# Substitutions in a minibinder against serine acetyltransferase

A phenylalanine on a helix of bacterial serine acetyltransferase, an enzyme of cysteine biosynthesis, stood at the centre of the site, ringed by hydrophobic side chains of a 68-residue minibinder. Every structure and outcome described here was computed, and none was measured.

Target sequence: MTDIEATFDGDPAAADKEEIIFAYPGLFAIFVYRIAHELYLRQIPMIPRMMTEYAHSRTGIDIHPGAQIGPWFFIDHGTGIVIGETTVIGSHVKLYQGVTLGALSPRAGHASLPGKRHPTVCDYVTIYSGASILGGETVIGEHSVVGGNAFLTGSVADNTRVVISAPETVFKNAH

Starting binder: SFLRRLLSIDTSGLSPSQRRRLREVARKFEDLIKNMNEDQAKELFELLKKATTFDDMLDAVEEFIERN

Structure prediction before any mutation:
Amino acid sequence: MTDIEATFDGDPAAADKEEIIFAYPGLFAIFVYRIAHELYLRQIPMIPRMMTEYAHSRTGIDIHPGAQIGPWFFIDHGTGIVIGETTVIGSHVKLYQGVTLGALSPRAGHASLPGKRHPTVCDYVTIYSGASILGGETVIGEHSVVGGNAFLTGSVADNTRVVISAPETVFKNAH
Amino acid sequence: SFLRRLLSIDTSGLSPSQRRRLREVARKFEDLIKNMNEDQAKELFELLKKATTFDDMLDAVEEFIERN
Repeated sequence: MTDIEATFDGDPAAADKEEIIFAYPGLFAIFVYRIAHELYLRQIPMIPRMMTEYAHSRTGIDIHPGAQIGPWFFIDHGTGIVIGETTVIGSHVKLYQGVTLGALSPRAGHASLPGKRHPTVCDYVTIYSGASILGGETVIGEHSVVGGNAFLTGSVADNTRVVISAPETVFKNAH
Repeated sequence: SFLRRLLSIDTSGLSPSQRRRLREVARKFEDLIKNMNEDQAKELFELLKKATTFDDMLDAVEEFIERN
């Protein structure tokens, strides 16, 4: 394996392929996150957050170092993704651009619960562009698909496709 | 482990040589990251701040490994 890989010139044209260029921001952000998460677990102050904010500034992908993300995590495009501190993601999960895994806003007089404030995304879930999934008790069951621009504050069973029915579009004279 | 989680990243967008380089970096970095102190974390961050591409990022981690 290694000798074969060494005789194949590391494809300089790999940087010419659109899909390779397209994948770099996700990989960049994930790689930095994996490092930052280990430092976060060691309770090193400030640096883990600064690392992920640096990656965010380069990629538009905001992964909090506290998030717990399993293996085979894939980001496609990625710009505008937000993954909050107490998010739990299983394995083989794919996210598209603009997806938010966030907390519900605390109400007046309703103290933010310490601990889990962000959702859980189980194994083999795909979440399409622009979807918002909010809340620490929100669980997206394994093998489910969340359609683009979905807005979810409640759990989704396993093997479920969430689709958004066509919203009403109102056309008015601009002037 | 860090190594397993890092190597399970979707590398379909990387060239074979970039994948090999990532594996070597991950292998060399595993013990270092588990024992890293705050001063080393600051050093790593300063090196990563210079990275603008994935290759630059690997360069930064490799340099950190050589120094530590």

That phenylalanine, Phe31, belonged to a nonpolar target surface that included Leu27, Phe28, Ile35 and Met51 and was bordered by Arg34, Arg42 and Tyr54. Each variant was made from, and compared with, the best design up to that point, termed the parent.

## Glutamate 38 to lysine

Glu38, in the binder's third helix, rested against target Ile44 and Pro45. In the lysine variant, the binder's predicted hold on the target was weaker. Lys38 retained only the Pro45 contact, so reduced packing or the reversed charge may have been responsible.

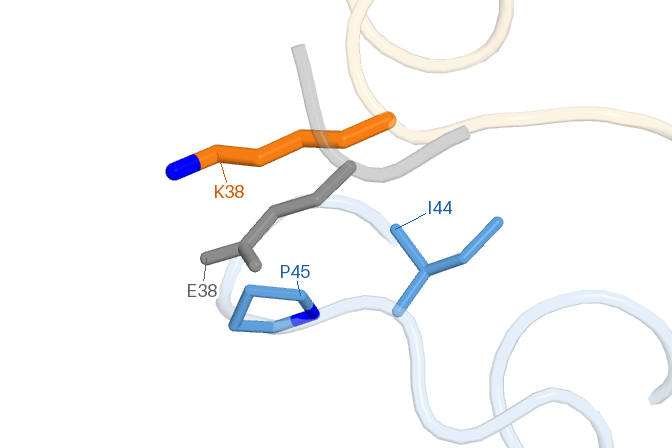
Binder glutamate 38 (old side chain, gray) to lysine (new, orange), with target Ile44 and Pro45 (blue). In every panel, a dashed line is a polar contact in that particular model; only those that persist from model to model count as bonds in the text.

## Leucine 6 to tyrosine

Leu6, in the binder's first helix, lay against target Phe31 and Arg34. With tyrosine, the modelled interaction lost a great deal of strength against the parent. The variant could not be placed reliably on the target, leaving crowding by the larger ring as a conjecture.

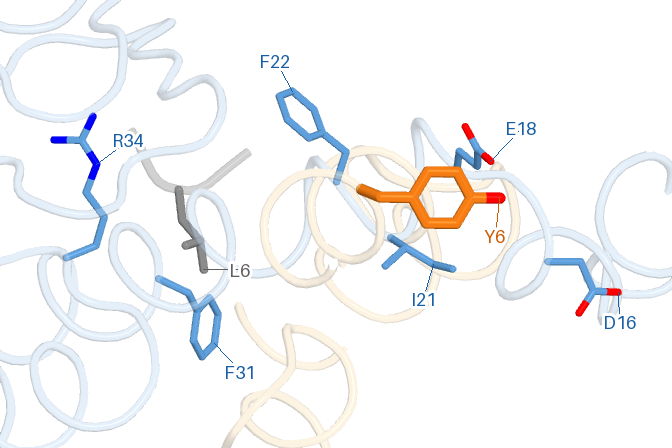
Binder leucine 6 to tyrosine, superposed on the parent's pose, with target residues including Phe31 and Arg34.

## Lysine 49 to isoleucine

Lys49, in the binder's third helix, only grazed target Tyr54 and Arg58. The isoleucine variant was predicted to bind better and became the parent. Ile49 packed against Tyr54 and hydrogen-bonded to it through the backbone, although binder Lys42 lost contact with target Ile47. A nonpolar side chain probably suited the aromatic ring better than a positive charge close to Arg58.

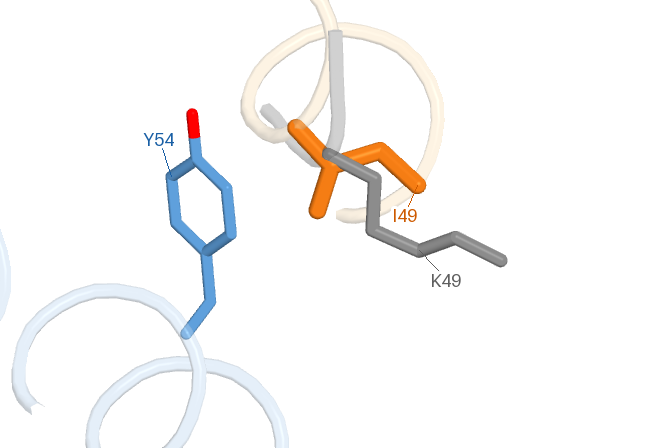
Binder lysine 49 to isoleucine, beside target Tyr54.

## Leucine 6 to tyrosine in the Ile49 parent

Binder Leu6, still touching target Phe31 and Arg34, was again replaced by tyrosine. Relative to the parent, the substitution gave a poorer predicted binder. Tyr6 contacted Phe31 but no longer Arg34, and binder Ser8 lost its hydrogen bond to the backbone of target Trp72. The bulky ring may have displaced the first helix.

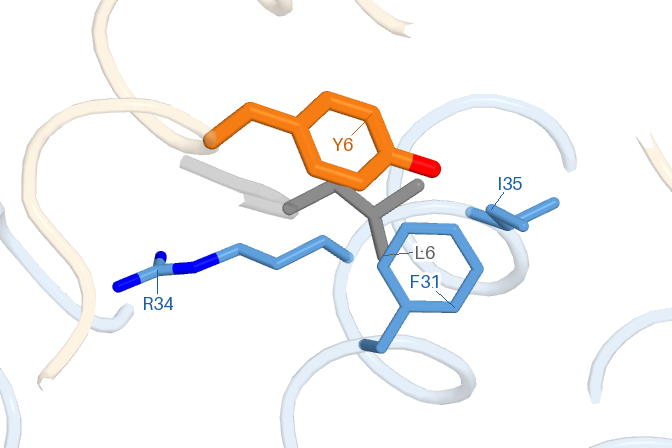
Binder leucine 6 to tyrosine, with target Phe31, Arg34 and Ile35.

## Alanine 51 to glutamate

Ala51, in the loop after the binder's third helix, hydrogen-bonded through its backbone to target Tyr54. With glutamate here, computed binding was looser. The hydrogen bond survived, while binder Leu44 lost its packing against target Met51. The longer, charged side chain may have disturbed the loop, but the contacts did not establish a cause.

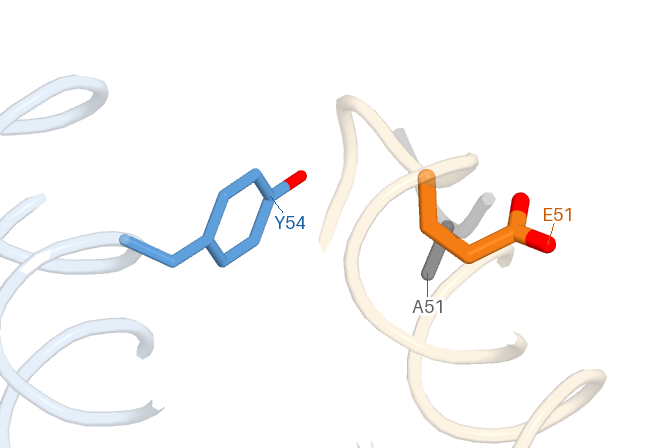
Binder alanine 51 to glutamate, near target Tyr54.

## Isoleucine 49 to valine

Binder Ile49 engaged target Tyr54 through both packing and a backbone hydrogen bond. In the valine variant, the predicted hold was essentially unchanged, and isoleucine was retained. Val49 made both interactions, suggesting that isoleucine's extra carbon added little.

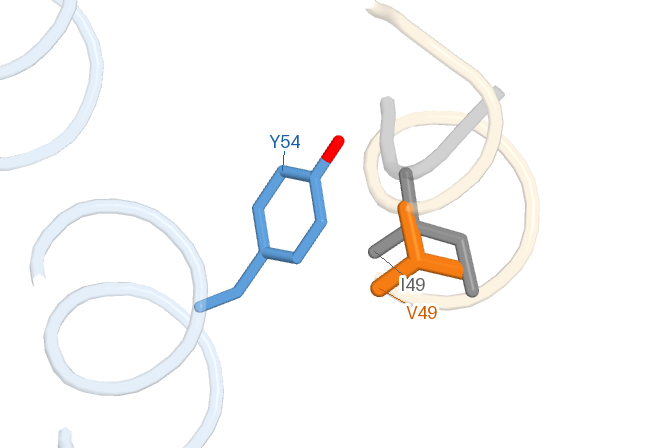
Binder isoleucine 49 to valine, with target Tyr54.

## Leucine 48 to isoleucine

Leu48, in the binder's third helix, leaned on target Met51. With isoleucine, the modelled interaction gained greatly in strength, and the substitution was carried forward. Ile48 packed against both Met51 and Tyr54, while binder Phe45 gained contact with target Ile47. Because the two side chains are isomers, shape was the likely cause: branching at the β-carbon, next to the backbone, may have seated the helix better.

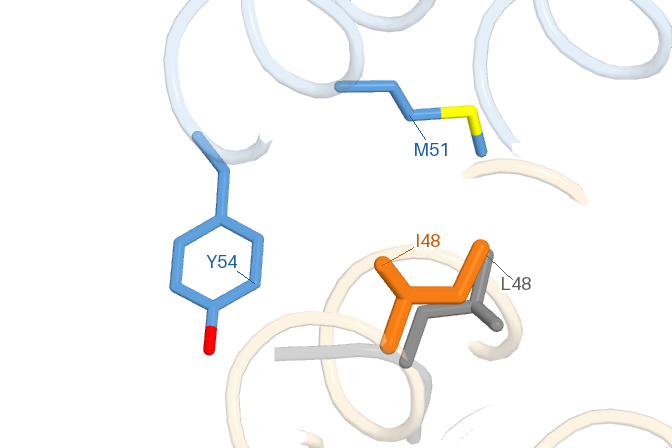
Binder leucine 48 to isoleucine, with target Met51 and Tyr54.

## Isoleucine 49 to proline

In the new parent, Ile49 still packed against target Tyr54 and hydrogen-bonded to it. The proline variant was predicted to bind far worse. No dependable model of the complex emerged. Proline lacks an amide hydrogen and restricts the backbone, so it plausibly distorted this end of the third helix.

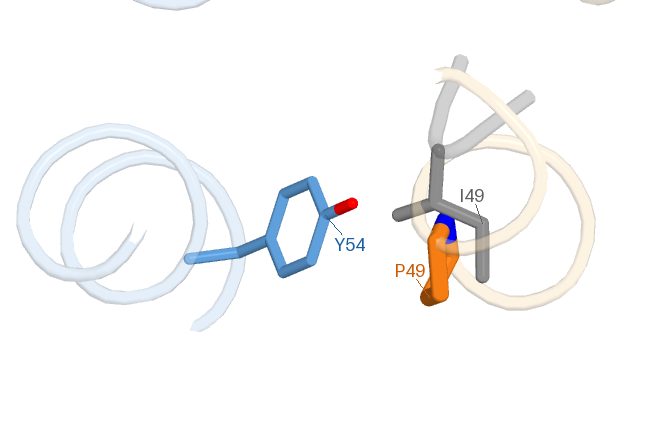
Binder isoleucine 49 to proline, with target Tyr54.

## Methionine 57 to leucine

Met57, in the binder's fourth helix, sat among target Phe28, Phe31 and Val32. Relative to the parent, leucine gave a better predicted binder and was adopted. Leu57 kept the same partners, and binder Ala51 gained packing against Phe28. The shorter, less flexible side chain may have fitted this hydrophobic patch at a lower conformational cost.

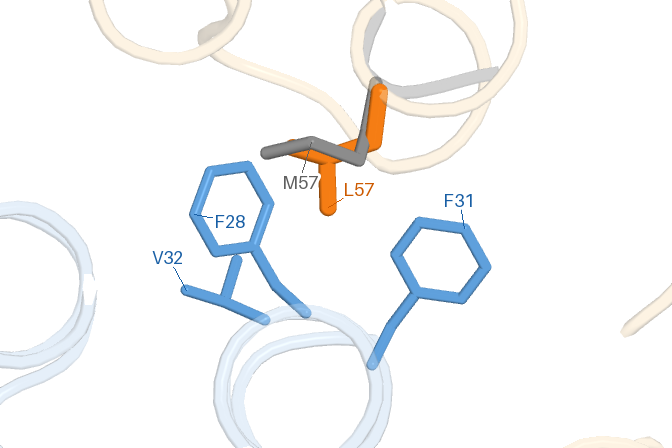
Binder methionine 57 to leucine, with target Phe28, Phe31 and Val32.

## Threonine 53 to serine

Thr53, in the loop before the binder's fourth helix, made only glancing contact with target Phe28. With serine, computed binding matched that of the parent, which was kept. Ser53 was similarly peripheral, so the threonine methyl group appeared dispensable.

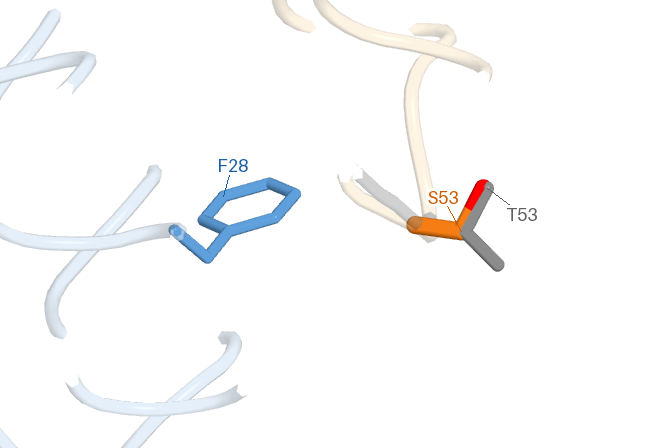
Binder threonine 53 to serine near target Phe28, with the parent superposed on the variant's pose.

## Isoleucine 48 to valine

Binder Ile48 lay against target Met51 and Tyr54. In the valine variant, the expected hold on the target was about the same, and isoleucine stayed. Val48 only brushed those residues, and binder Leu44 lost contact with Met51. Since valine is also β-branched, branching may explain isoleucine's advantage over leucine better than the added Tyr54 packing does.

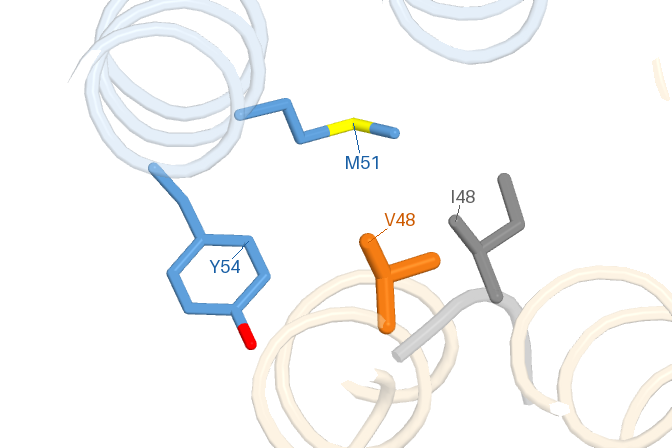
Binder isoleucine 48 to valine, with target Met51 and Tyr54.

## Phenylalanine 29 to isoleucine

Phe29, in the binder's second helix, contacted target Ile35. With isoleucine, the modelled interaction kept roughly the parent's strength, and the substitution was not adopted. Ile29 had no persistent partner on the target, implying that the original contact contributed little.

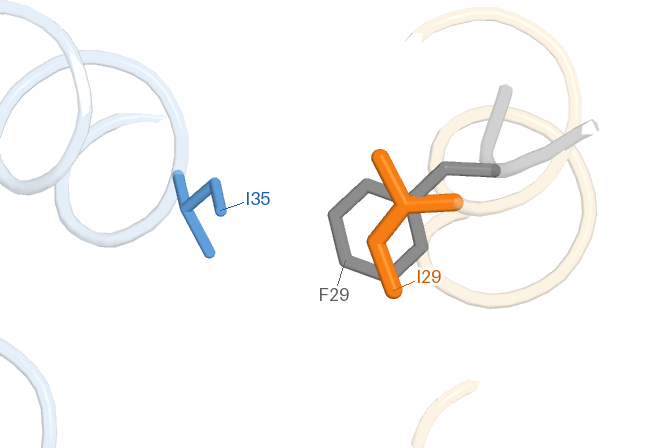
Binder phenylalanine 29 to isoleucine, with target Ile35.

## Leucine 14 to methionine

Leu14, in the loop after the binder's first helix, touched target Leu27. The methionine variant was predicted to bind about as well, leaving the parent in place. Met14 also reached Leu27, a contact that either nonpolar side chain could apparently supply.

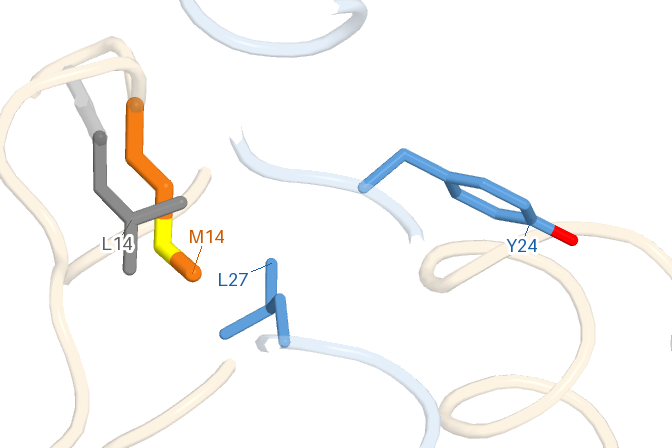
Binder leucine 14 to methionine, with target Tyr24 and Leu27.

## Leucine 6 to alanine

Binder Leu6 spanned target Phe31 and Arg34. Relative to the parent, alanine gave an equivalent predicted binder and was not carried forward. Ala6 scarcely reached Phe31, and binder Val61 lost contact with that ring, but binder Phe2 gained it. Binder Ser8 exchanged its hydrogen bond to target Trp72 for one between the two backbones. These adjustments may have offset the smaller side chain, whereas tyrosine's bulk seemed harder to accommodate.

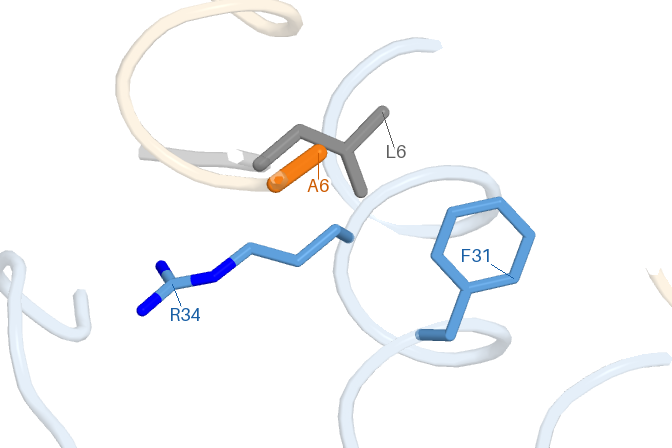
Binder leucine 6 to alanine, with target Phe31 and Arg34.

## Isoleucine 48 to tyrosine

Binder Ile48, resting on target Met51 and Tyr54, was replaced by tyrosine. With this substitution, computed binding was far looser. Tyr48 kept Met51 but contacted target Val32 instead of Tyr54, and binder Leu44 parted from Met51. Valine had shed similar packing without penalty, so the ring's bulk or its polar hydroxyl was the likelier cause.

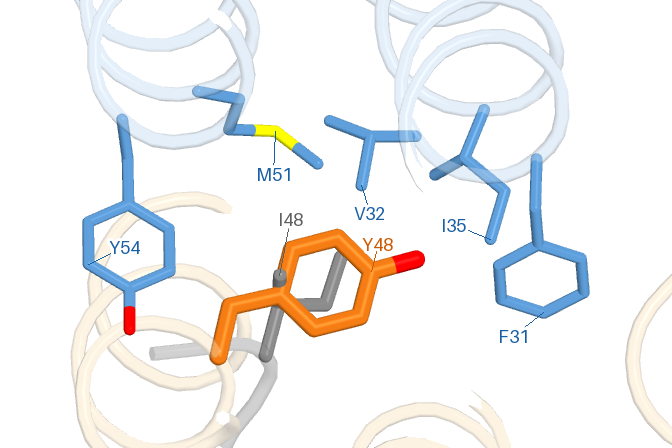
Binder isoleucine 48 to tyrosine, with target Phe31, Val32, Ile35, Met51 and Tyr54.

## Arginine 5 to aspartate

Arg5, in the binder's first helix, lay against target Arg34, bringing like charges together. In the aspartate variant, the predicted hold was effectively unchanged, and arginine remained. Asp5 kept the packing and formed a salt bridge with Arg34. The contacts did not explain the lack of benefit, although the cost of stripping water from charged groups can offset their attraction.

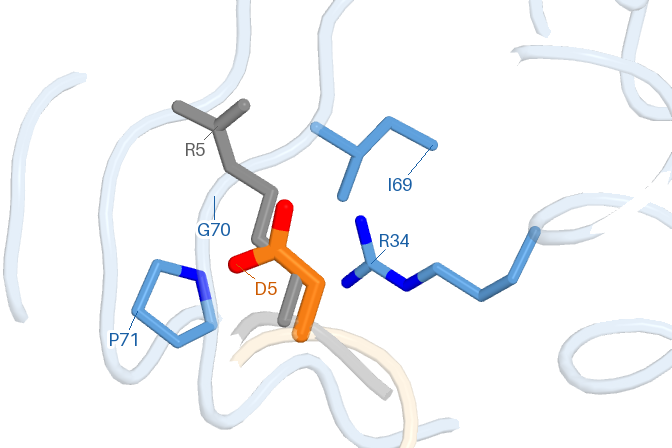
Binder arginine 5 to aspartate, with target Arg34, Ile69, Gly70 and Pro71.

## The final design and the preferences of the site

The best design combined lysine 49 to isoleucine, leucine 48 to isoleucine and methionine 57 to leucine. It was predicted to bind far better than the starting binder, and its interface was modelled with confidence.

Final binder: SFLRRLLSIDTSGLSPSQRRRLREVARKFEDLIKNMNEDQAKELFELIIKATTFDDLLDAVEEFIERN

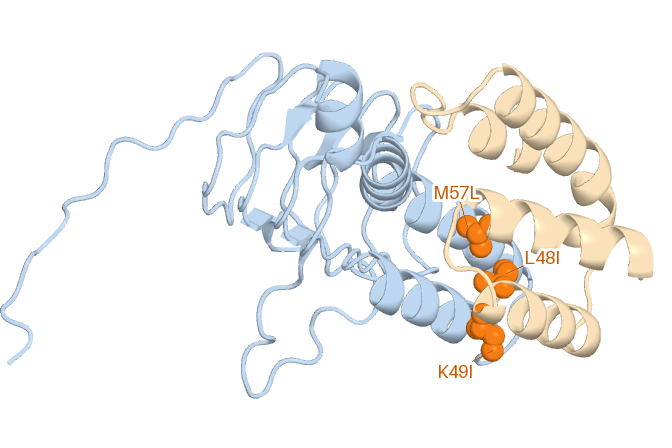
The final complex, with the target pale blue, the binder pale orange and the substituted side chains as orange spheres.

The predictions favored compact aliphatic side chains where the binder's third and fourth helices met the target. These were a β-branched isoleucine or valine at position 48 beside target Met51 and Tyr54, either of those residues at position 49 against Tyr54, and leucine at position 57 against target Phe28, Phe31 and Val32. Binder Ile9, Leu22, Phe54, Leu58 and Val61 also enclosed Phe31, and binder Phe45 covered target Ile47, Met50 and Met51, although these positions were not varied.

The substitutions tried at binder positions 5, 14, 29 and 53 made little predicted difference, as did alanine at position 6. The predictions disfavored tyrosine at positions 6 and 48, proline at 49, lysine at 38 and glutamate at 51. Overall, they favored well-shaped nonpolar side chains on intact helices over added bulk or new charges.